Mutating a nanobody against a frog fucolectin-4-like protein

The target, fucolectin-4-like from Neobatrachia (possibly one domain of it): MALLTSLLLLGFLALTQAQTPGCSLQSGVNDLALNGVASQISDLQLPTMGYAKNAIDDVKDTTYKDGSCTHTTKTPNPWWQVDLQQVYSISKVIITNRLDCCSDRLLGAQVRIGNSPDNNNPVCGTVTSLASATLPFCCNGMVGQYISVVIPGRSEYLTLCEVEVYGDRVKGCH

The starting nanobody, numbered sequentially rather than by an antibody scheme: QVQLVESGGGLVQVGGSLRLSCVVSGSVFGNSRLGWYRQAPGKRREMVADISFYGRTYYAGSVKGRFTISRDNAKKTSYLQMNNVKPEDTGVYYCRLKSYDDYWGQGTQVTVSS

The two are predicted to dock like this:
Amino acid sequence: MALLTSLLLLGFLALTQAQTPGCSLQSGVNDLALNGVASQISDLQLPTMGYAKNAIDDVKDTTYKDGSCTHTTKTPNPWWQVDLQQVYSISKVIITNRLDCCSDRLLGAQVRIGNSPDNNNPVCGTVTSLASATLPFCCNGMVGQYISVVIPGRSEYLTLCEVEVYGDRVKGCH
Amino acid sequence: QVQLVESGGGLVQVGGSLRLSCVVSGSVFGNSRLGWYRQAPGKRREMVADISFYGRTYYAGSVKGRFTISRDNAKKTSYLQMNNVKPEDTGVYYCRLKSYDDYWGQGTQVTVSS
């Protein structure tokens, strides 16, 4: 009974286990965001400047006071965005959250990918767990030029210590 | 106005040690970060170590426990102590200063020989 059912269950589990082809982190690929242009709804300036470009500076320091995280003011539906400057097929987005304080503020944030700068593009994923400061999102080849992080439906601070974007050029685009 | 000059690169045997220095000249404003990046031939530049103005350090996994970054704010100098070097540590090492703007040095070659 257990031997026969275990073999069949393992076979079914292997067949039902979806492999997400666009989520694997390939060795040697570049973070597309490093060459992008970042913006956000507002900037917290004191005691440390929380500029939008801090999330794309290749510094994953999770301590806000060290000057490498973004920070909005408290505002409804706060957002951060990077313009990748051209259209890509996005496989993975990785958010590095703040750890020195207030990491729970990011719960419910949405990663959005698309061709509009209005932060209303389709959702790739939503922050549902804060067990790690590193929050990966499998975006399954979603096509877009703009990557945004939005906290919808409430007034909140948005703080991002790094946003990494991985993907490829869209085939057939010249 | 701001210039970064690396020194201390060269040939080092596997398992050996080397100390890199980066002197920053010109005006530096605000809470600056100092970093060391490296680029092997045919590869992209990667972060090796980074230190905040307040002395908090960060390392790439490949060098953690072997390399130590430090800074002397009075001398406007960053140091990278490279211990137990490996062949994969070979490359051009660049100093980075990040404030509002990014500044990069010209690089210093490190070659690890067997």

All structures and outcomes here are computational predictions, and none comes from an assay.

The starting nanobody cannot be placed reliably on the target, so its Y54 (CDR2) and R96 (CDR3) have no assignable contacts. What does Y54N+R96G do?

Prediction: The design ranks lower than the start, which remains the running best. Both side chains shrink and a positive charge is lost, but with the placement still uncertain, no contact explains the result.

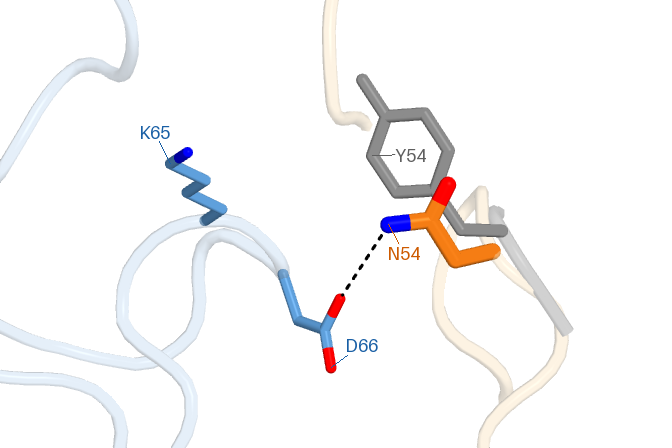
Y54N near target K65 and D66, with the old side chain gray, the new one orange and target residues blue. Only one of the repeated predictions is pictured each time, with dashes for its possible hydrogen bonds; the text goes by what most predictions agree on, which may be fewer bonds.

Binder Y58 in CDR2, like R96, has no defined partner in the start. How does Y58V+R96F fare?

Prediction: It scores below the start and is dropped. These more hydrophobic side chains yield no dependable binding mode, leaving the cause open.

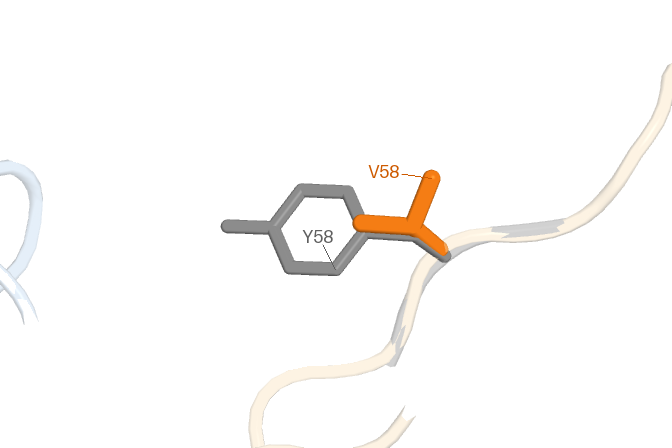
Y58V, with the old binder laid onto the new pose and no target residue close enough to draw.

The contacts of binder S52 and R56, both in CDR2, are also undefined. What follows from S52N+R56K?

Prediction: Predicted binding is greatly improved, and this becomes the running best. The nanobody now settles on the target. N52 hydrogen-bonds to the backbone of target D66, while K56 rests against D66 and forms salt bridges with it and target D61. Asparagine reaches farther than serine, and lysine's compact charged tip may fit these acids better than arginine's, though neither mutation is tested alone.

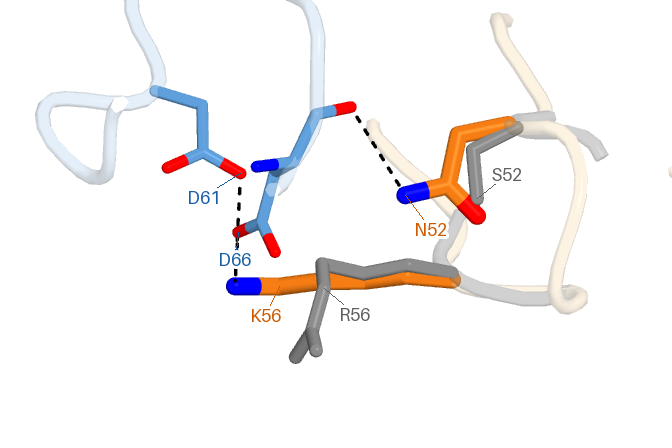
R56K and S52N beside target D61 and D66, with the old binder laid onto the new pose.

In CDR2, binder F53 makes no lasting contact, while Y58 lies against target V59 and K60 and hydrogen-bonds to the K60 backbone. What about F53L+Y58N?

Prediction: The pair is expected to reduce affinity sharply and is discarded. The model can no longer position the nanobody with confidence. Asparagine probably lacks the surface and reach of tyrosine, although F53 could also help shape its loop.

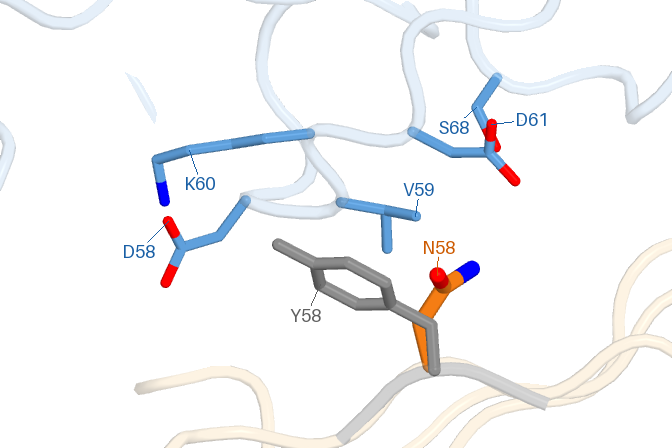
Y58N laid onto the earlier pose, near target V59, K60 and D61.

Binder Y100 in CDR3 touches target Y51, and its backbone hydrogen-bonds to target K53. What happens with Y58L+Y100R, which also replaces the tyrosine facing target V59 and K60?

Prediction: It ranks far lower, so the running best stands. No reliable pose remains. Leucine cannot make the side-chain hydrogen bond of Y58, and arginine may be repelled by target K53.

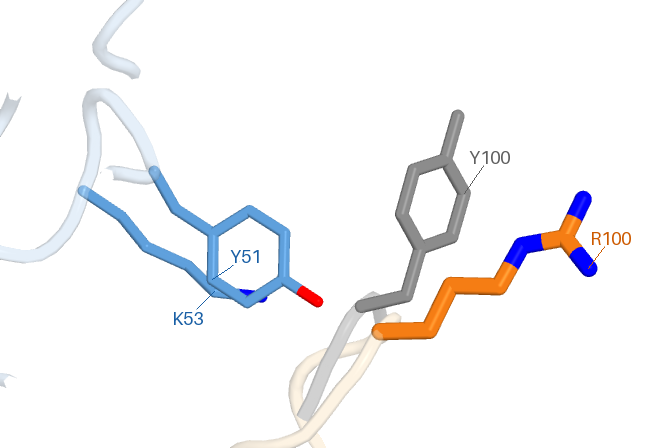
Y100R laid onto the earlier pose, beside target Y51 and K53.

Binder Y54 only grazes target K65, and its neighbor F53 has no consistent partner. How does F53R+Y54D compare?

Prediction: It is predicted to destabilize the complex severely and is not kept. The binding mode becomes uncertain, which the sparse old contacts do not explain. Two new charges might disturb CDR2, or D54 might sit poorly near target D66.

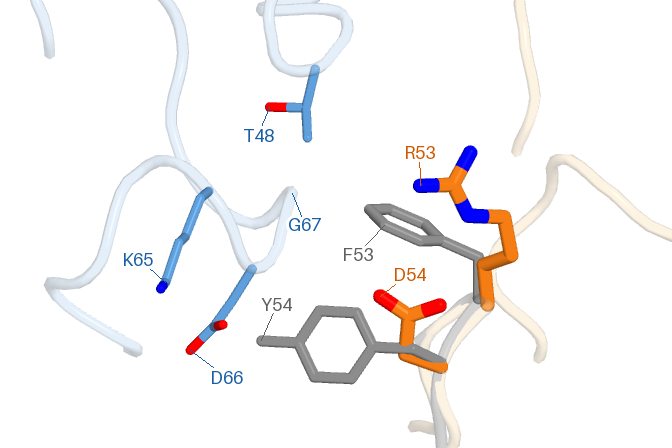
Y54D and F53R laid onto the earlier pose, near target T48, K65, D66 and G67.

Binder R33 in CDR1 forms a salt bridge with target D57, hydrogen-bonds to the target's G67 backbone and leans on G67 and S68. What does R33K+Y54T do, given the light touch of Y54 on target K65?

Prediction: Predicted binding is strongly reduced, and both mutations are dropped. The docking is no longer dependable. Lysine keeps the charge, but probably cannot engage an acid and a backbone together as arginine's broad guanidinium group does. Y54T may contribute too.

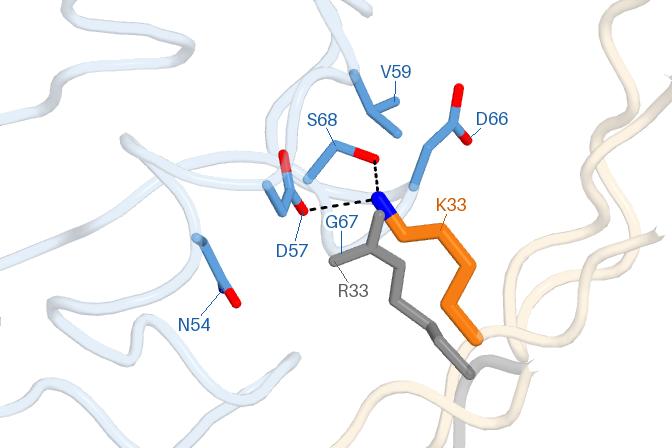
R33K among target N54, D57, G67 and S68.

Binder N52 bonds to the backbone of target D66, Y58 meets target V59 and K60, and the backbone of S99 in CDR3 bonds to target K53. What comes of N52D+Y58P+S99K?

Prediction: The design scores far below the running best and is set aside, with no clear placement. Each change is suspect: aspartate puts negative charge beside target D66, proline removes the ring and may distort the backbone, and lysine adds positive charge near target K53.

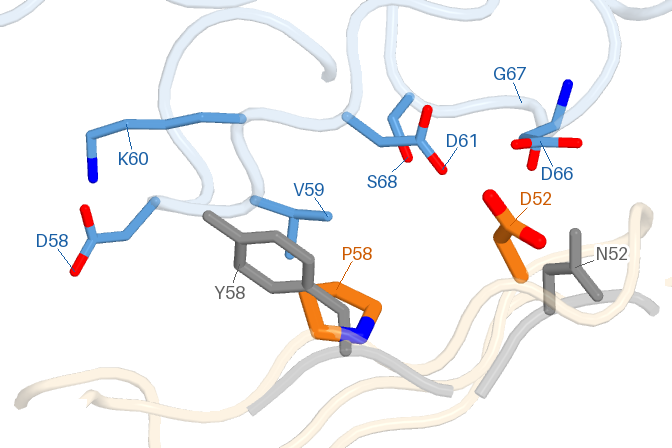
Y58P and N52D laid onto the earlier pose, near target V59, K60, D61 and D66.

In CDR3, binder R96 just brushes target D57, the backbones of S99 and Y100 bond to target K53, and Y100 touches target Y51. How does R96I+S99A+Y100E fare?

Prediction: It is expected to enhance affinity and becomes the running best. I96 has no persistent contact, A99 retains the backbone bond, and E100 still rests on target Y51 but loses its bond to K53. These contacts do not explain the gain. A more negative CDR3 may suit target K53, but no single mutation can be credited.

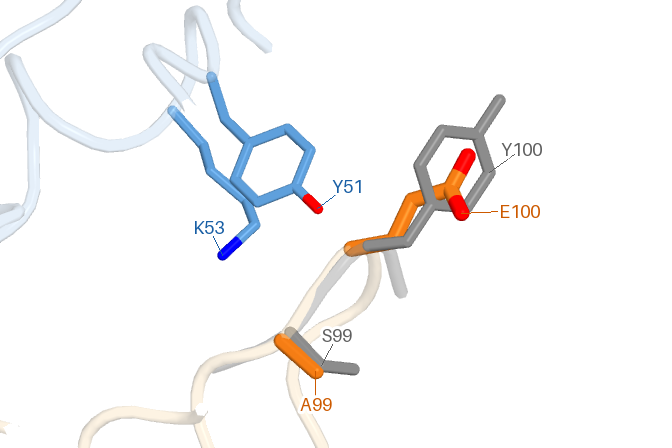
Y100E and S99A beside target Y51 and K53.

Binder D50 in CDR2 touches target V59 and sits near the like-charged target D57, while E100 lies against target Y51. What is the effect of D50Y+E100W?

Prediction: The design ranks much lower and is abandoned. Although an apparent repulsion is removed, no convincing pose survives. Tyrosine may crowd position 50, and tryptophan gives up a negative charge near target K53.

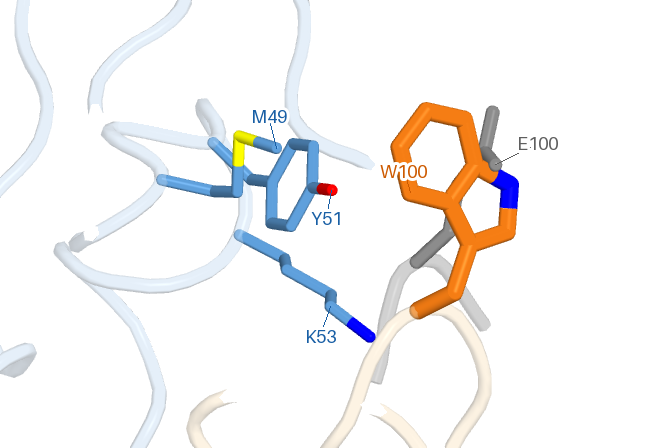
E100W near target M49, Y51 and K53.

Binder Y58 now touches target V59, K60 and D61, still bonding to the K60 backbone. D102 in CDR3 lies against target K53 and forms a salt bridge with it. What about Y58R+D102S?

Prediction: Expected affinity falls steeply, leaving the running best in place. The nanobody's position becomes unclear. Flexible arginine may be a poor substitute for the ring, even with target acids nearby, and serine may be too short to hold K53.

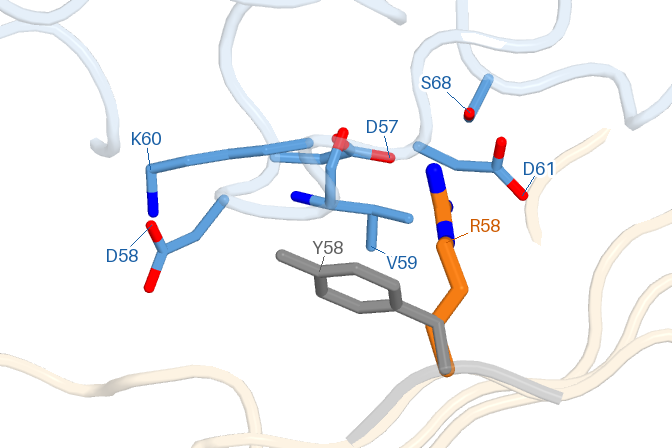
Y58R laid onto the earlier pose, near target D58, V59, K60 and D61.

Binder Y58 spans target V59 to D61, bonding to the K60 backbone, and A99 bonds through its own backbone to target K53. What does Y58F+A99L do?

Prediction: It scores well below the running best and is not carried forward. The complex still holds a defined pose, in which L99 keeps the backbone bond. F58 touches target V59 and D61 but loses both the contact and the hydrogen bond with K60. This suggests that the tyrosine hydroxyl matters, although leucine's bulk could share the blame.

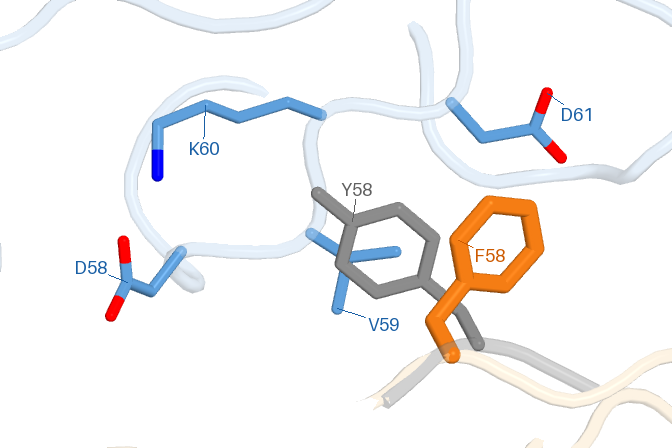
Y58F beside target D58, V59, K60 and D61.

Binder N31 in CDR1 has no regular target contact, and D102 is salt-bridged to target K53. How does N31Y+D102N compare?

Prediction: This pair is predicted to stabilize the complex and becomes the running best. Y31 also finds no regular partner, while N102 stays against target K53 with a hydrogen bond in place of the salt bridge. A neutral polar group seems sufficient here, but the contacts do not reveal which mutation brings the gain.

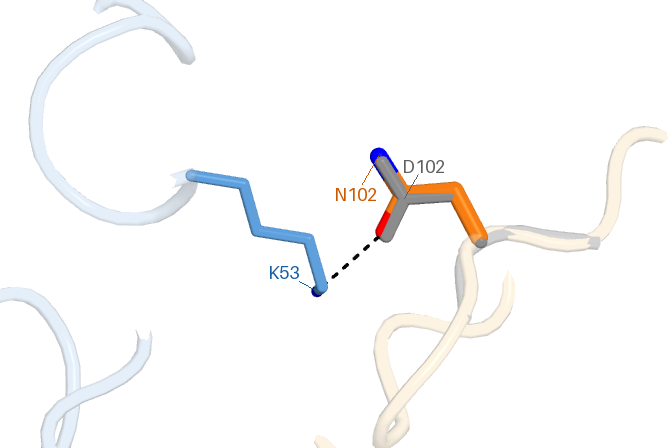
D102N beside target K53.

In CDR3, binder K98 forms a salt bridge with target D57, and N102 hydrogen-bonds to target K53. What follows from K98Q+N102M?

Prediction: Predicted binding is heavily reduced, so the running best is retained. No trustworthy pose emerges. Glutamine lacks the charge that complements D57, and methionine is a poor hydrogen-bond partner for K53, so either loss could be responsible.

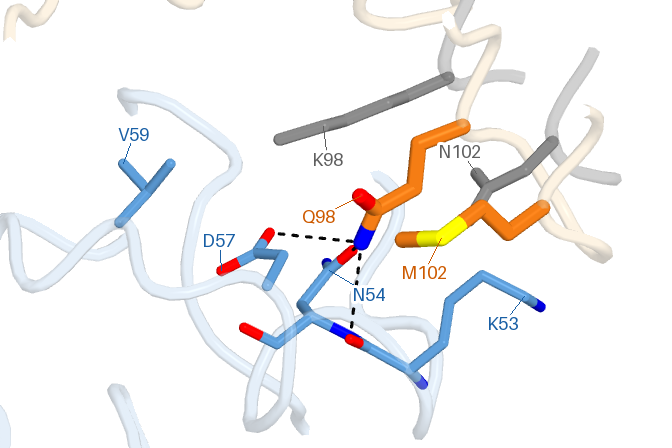
K98Q and N102M near target K53, N54, D57 and V59.

Binder N52 bonds to the target's D66 backbone, and Y58 to its K60 backbone while covering V59 to D61. What happens with N52Q+Y58G?

Prediction: The design ranks far lower and is dropped, its placement uncertain. Glycine removes the whole side chain at 58, and glutamine's extra length may misplace the amide at 52.

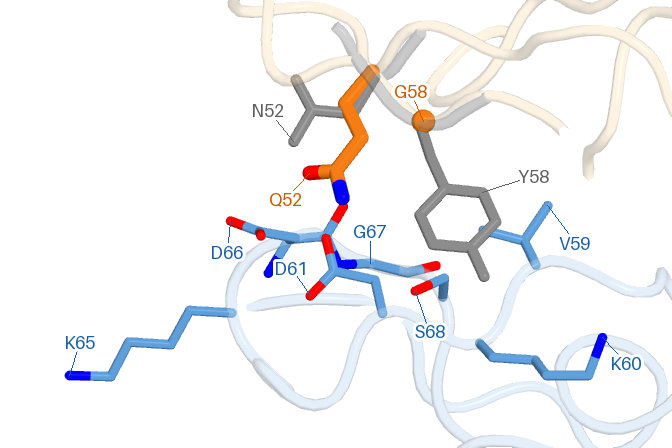
Y58G and N52Q laid onto the earlier pose, near target V59, K60, D61 and D66.

Binder Y58 lies along target V59 to D61, and E100 meets target Y51. How does Y58L+E100L fare?

Prediction: It is expected to reduce affinity greatly and is discarded. Again the model finds no firm binding mode. Hydrophobic bulk seems unable to replace the ring and hydroxyl at 58, and the lost charge at 100 may add to the cost.

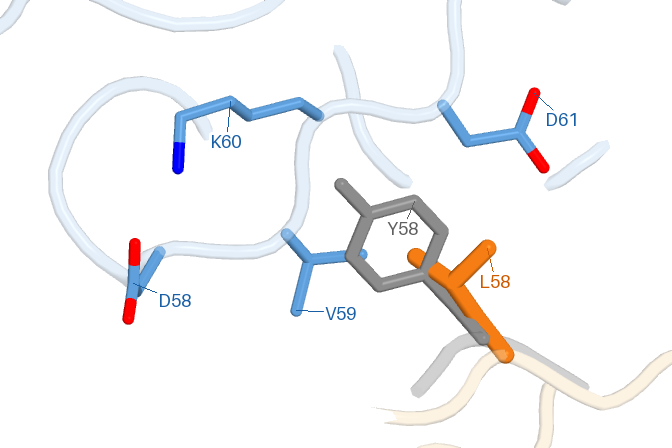
Y58L near target D58, V59, K60 and D61.

Binder Y58 hydrogen-bonds to the backbone of target K60, and N102 to target K53. What does Y58W+N102D do?

Prediction: It scores far below the running best, loses its defined pose and is not kept. Aspartate at 102 appears in earlier well-placed designs, so suspicion falls mainly on tryptophan, which is larger than tyrosine and lacks its hydroxyl.

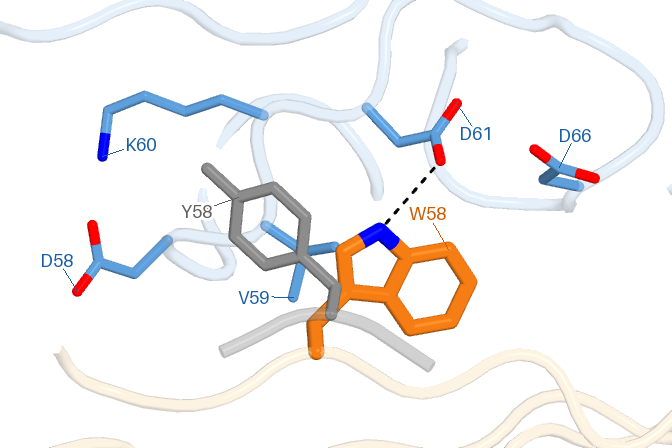
Y58W near target V59, K60, D61 and D66.

Binder Y58 rests on target V59 to D61, and the A99 backbone bonds to target K53. What comes of Y58N+A99P?

Prediction: The pair is predicted to destabilize the complex markedly and is dropped. The nanobody cannot be placed with assurance. Asparagine probably falls short of tyrosine's contacts, and proline may bend CDR3 away from its backbone bond.

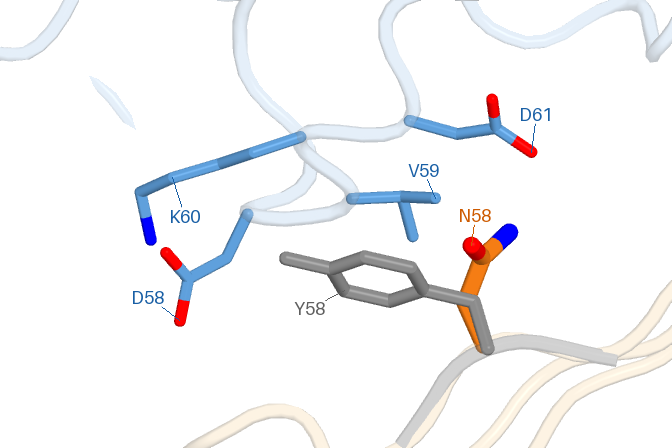
Y58N laid onto the earlier pose, near target D58, V59, K60 and D61.

The best design overall carries N31Y+S52N+R56K+R96I+S99A+Y100E+D102N. It ranks far higher than the start, with a moderately confident predicted interface: QVQLVESGGGLVQVGGSLRLSCVVSGSVFGYSRLGWYRQAPGKRREMVADINFYGKTYYAGSVKGRFTISRDNAKKTSYLQMNNVKPEDTGVYYCILKAEDNYWGQGTQVTVSS

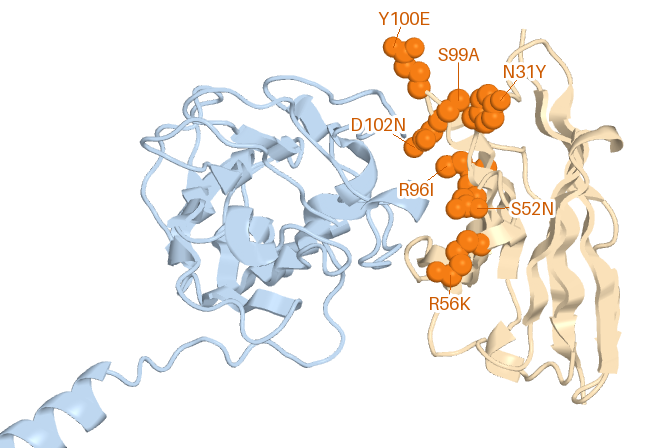
The final complex, with the target pale blue, the binder pale orange and side chains that differ from the start as orange spheres.

What does this target want from a binder? The predictions favor positive charges facing its acidic loops: binder R33 and K98 at target D57, and K56 at target D61 and D66. They also favor hydrogen bonds to the target backbone, from binder R33 to G67, N52 to D66, Y58 to K60 and framework Y37 to D57. Binder M47 and D50 add contact with target V59.

Around target Y51 and K53, the favored CDR3 has a small residue at 99, glutamate at 100 and asparagine at 102, with aspartate also tolerated there.

The predictions argue against replacing Y58, since every design that does so ranks lower, even with phenylalanine or tryptophan. They also disfavor lysine at 33, a neutral residue at 98, new charges at 53 and 54, tyrosine at 50 and added positive charge near target K53. Because every design changes more than one residue, these preferences are inferences, and real binding remains untested.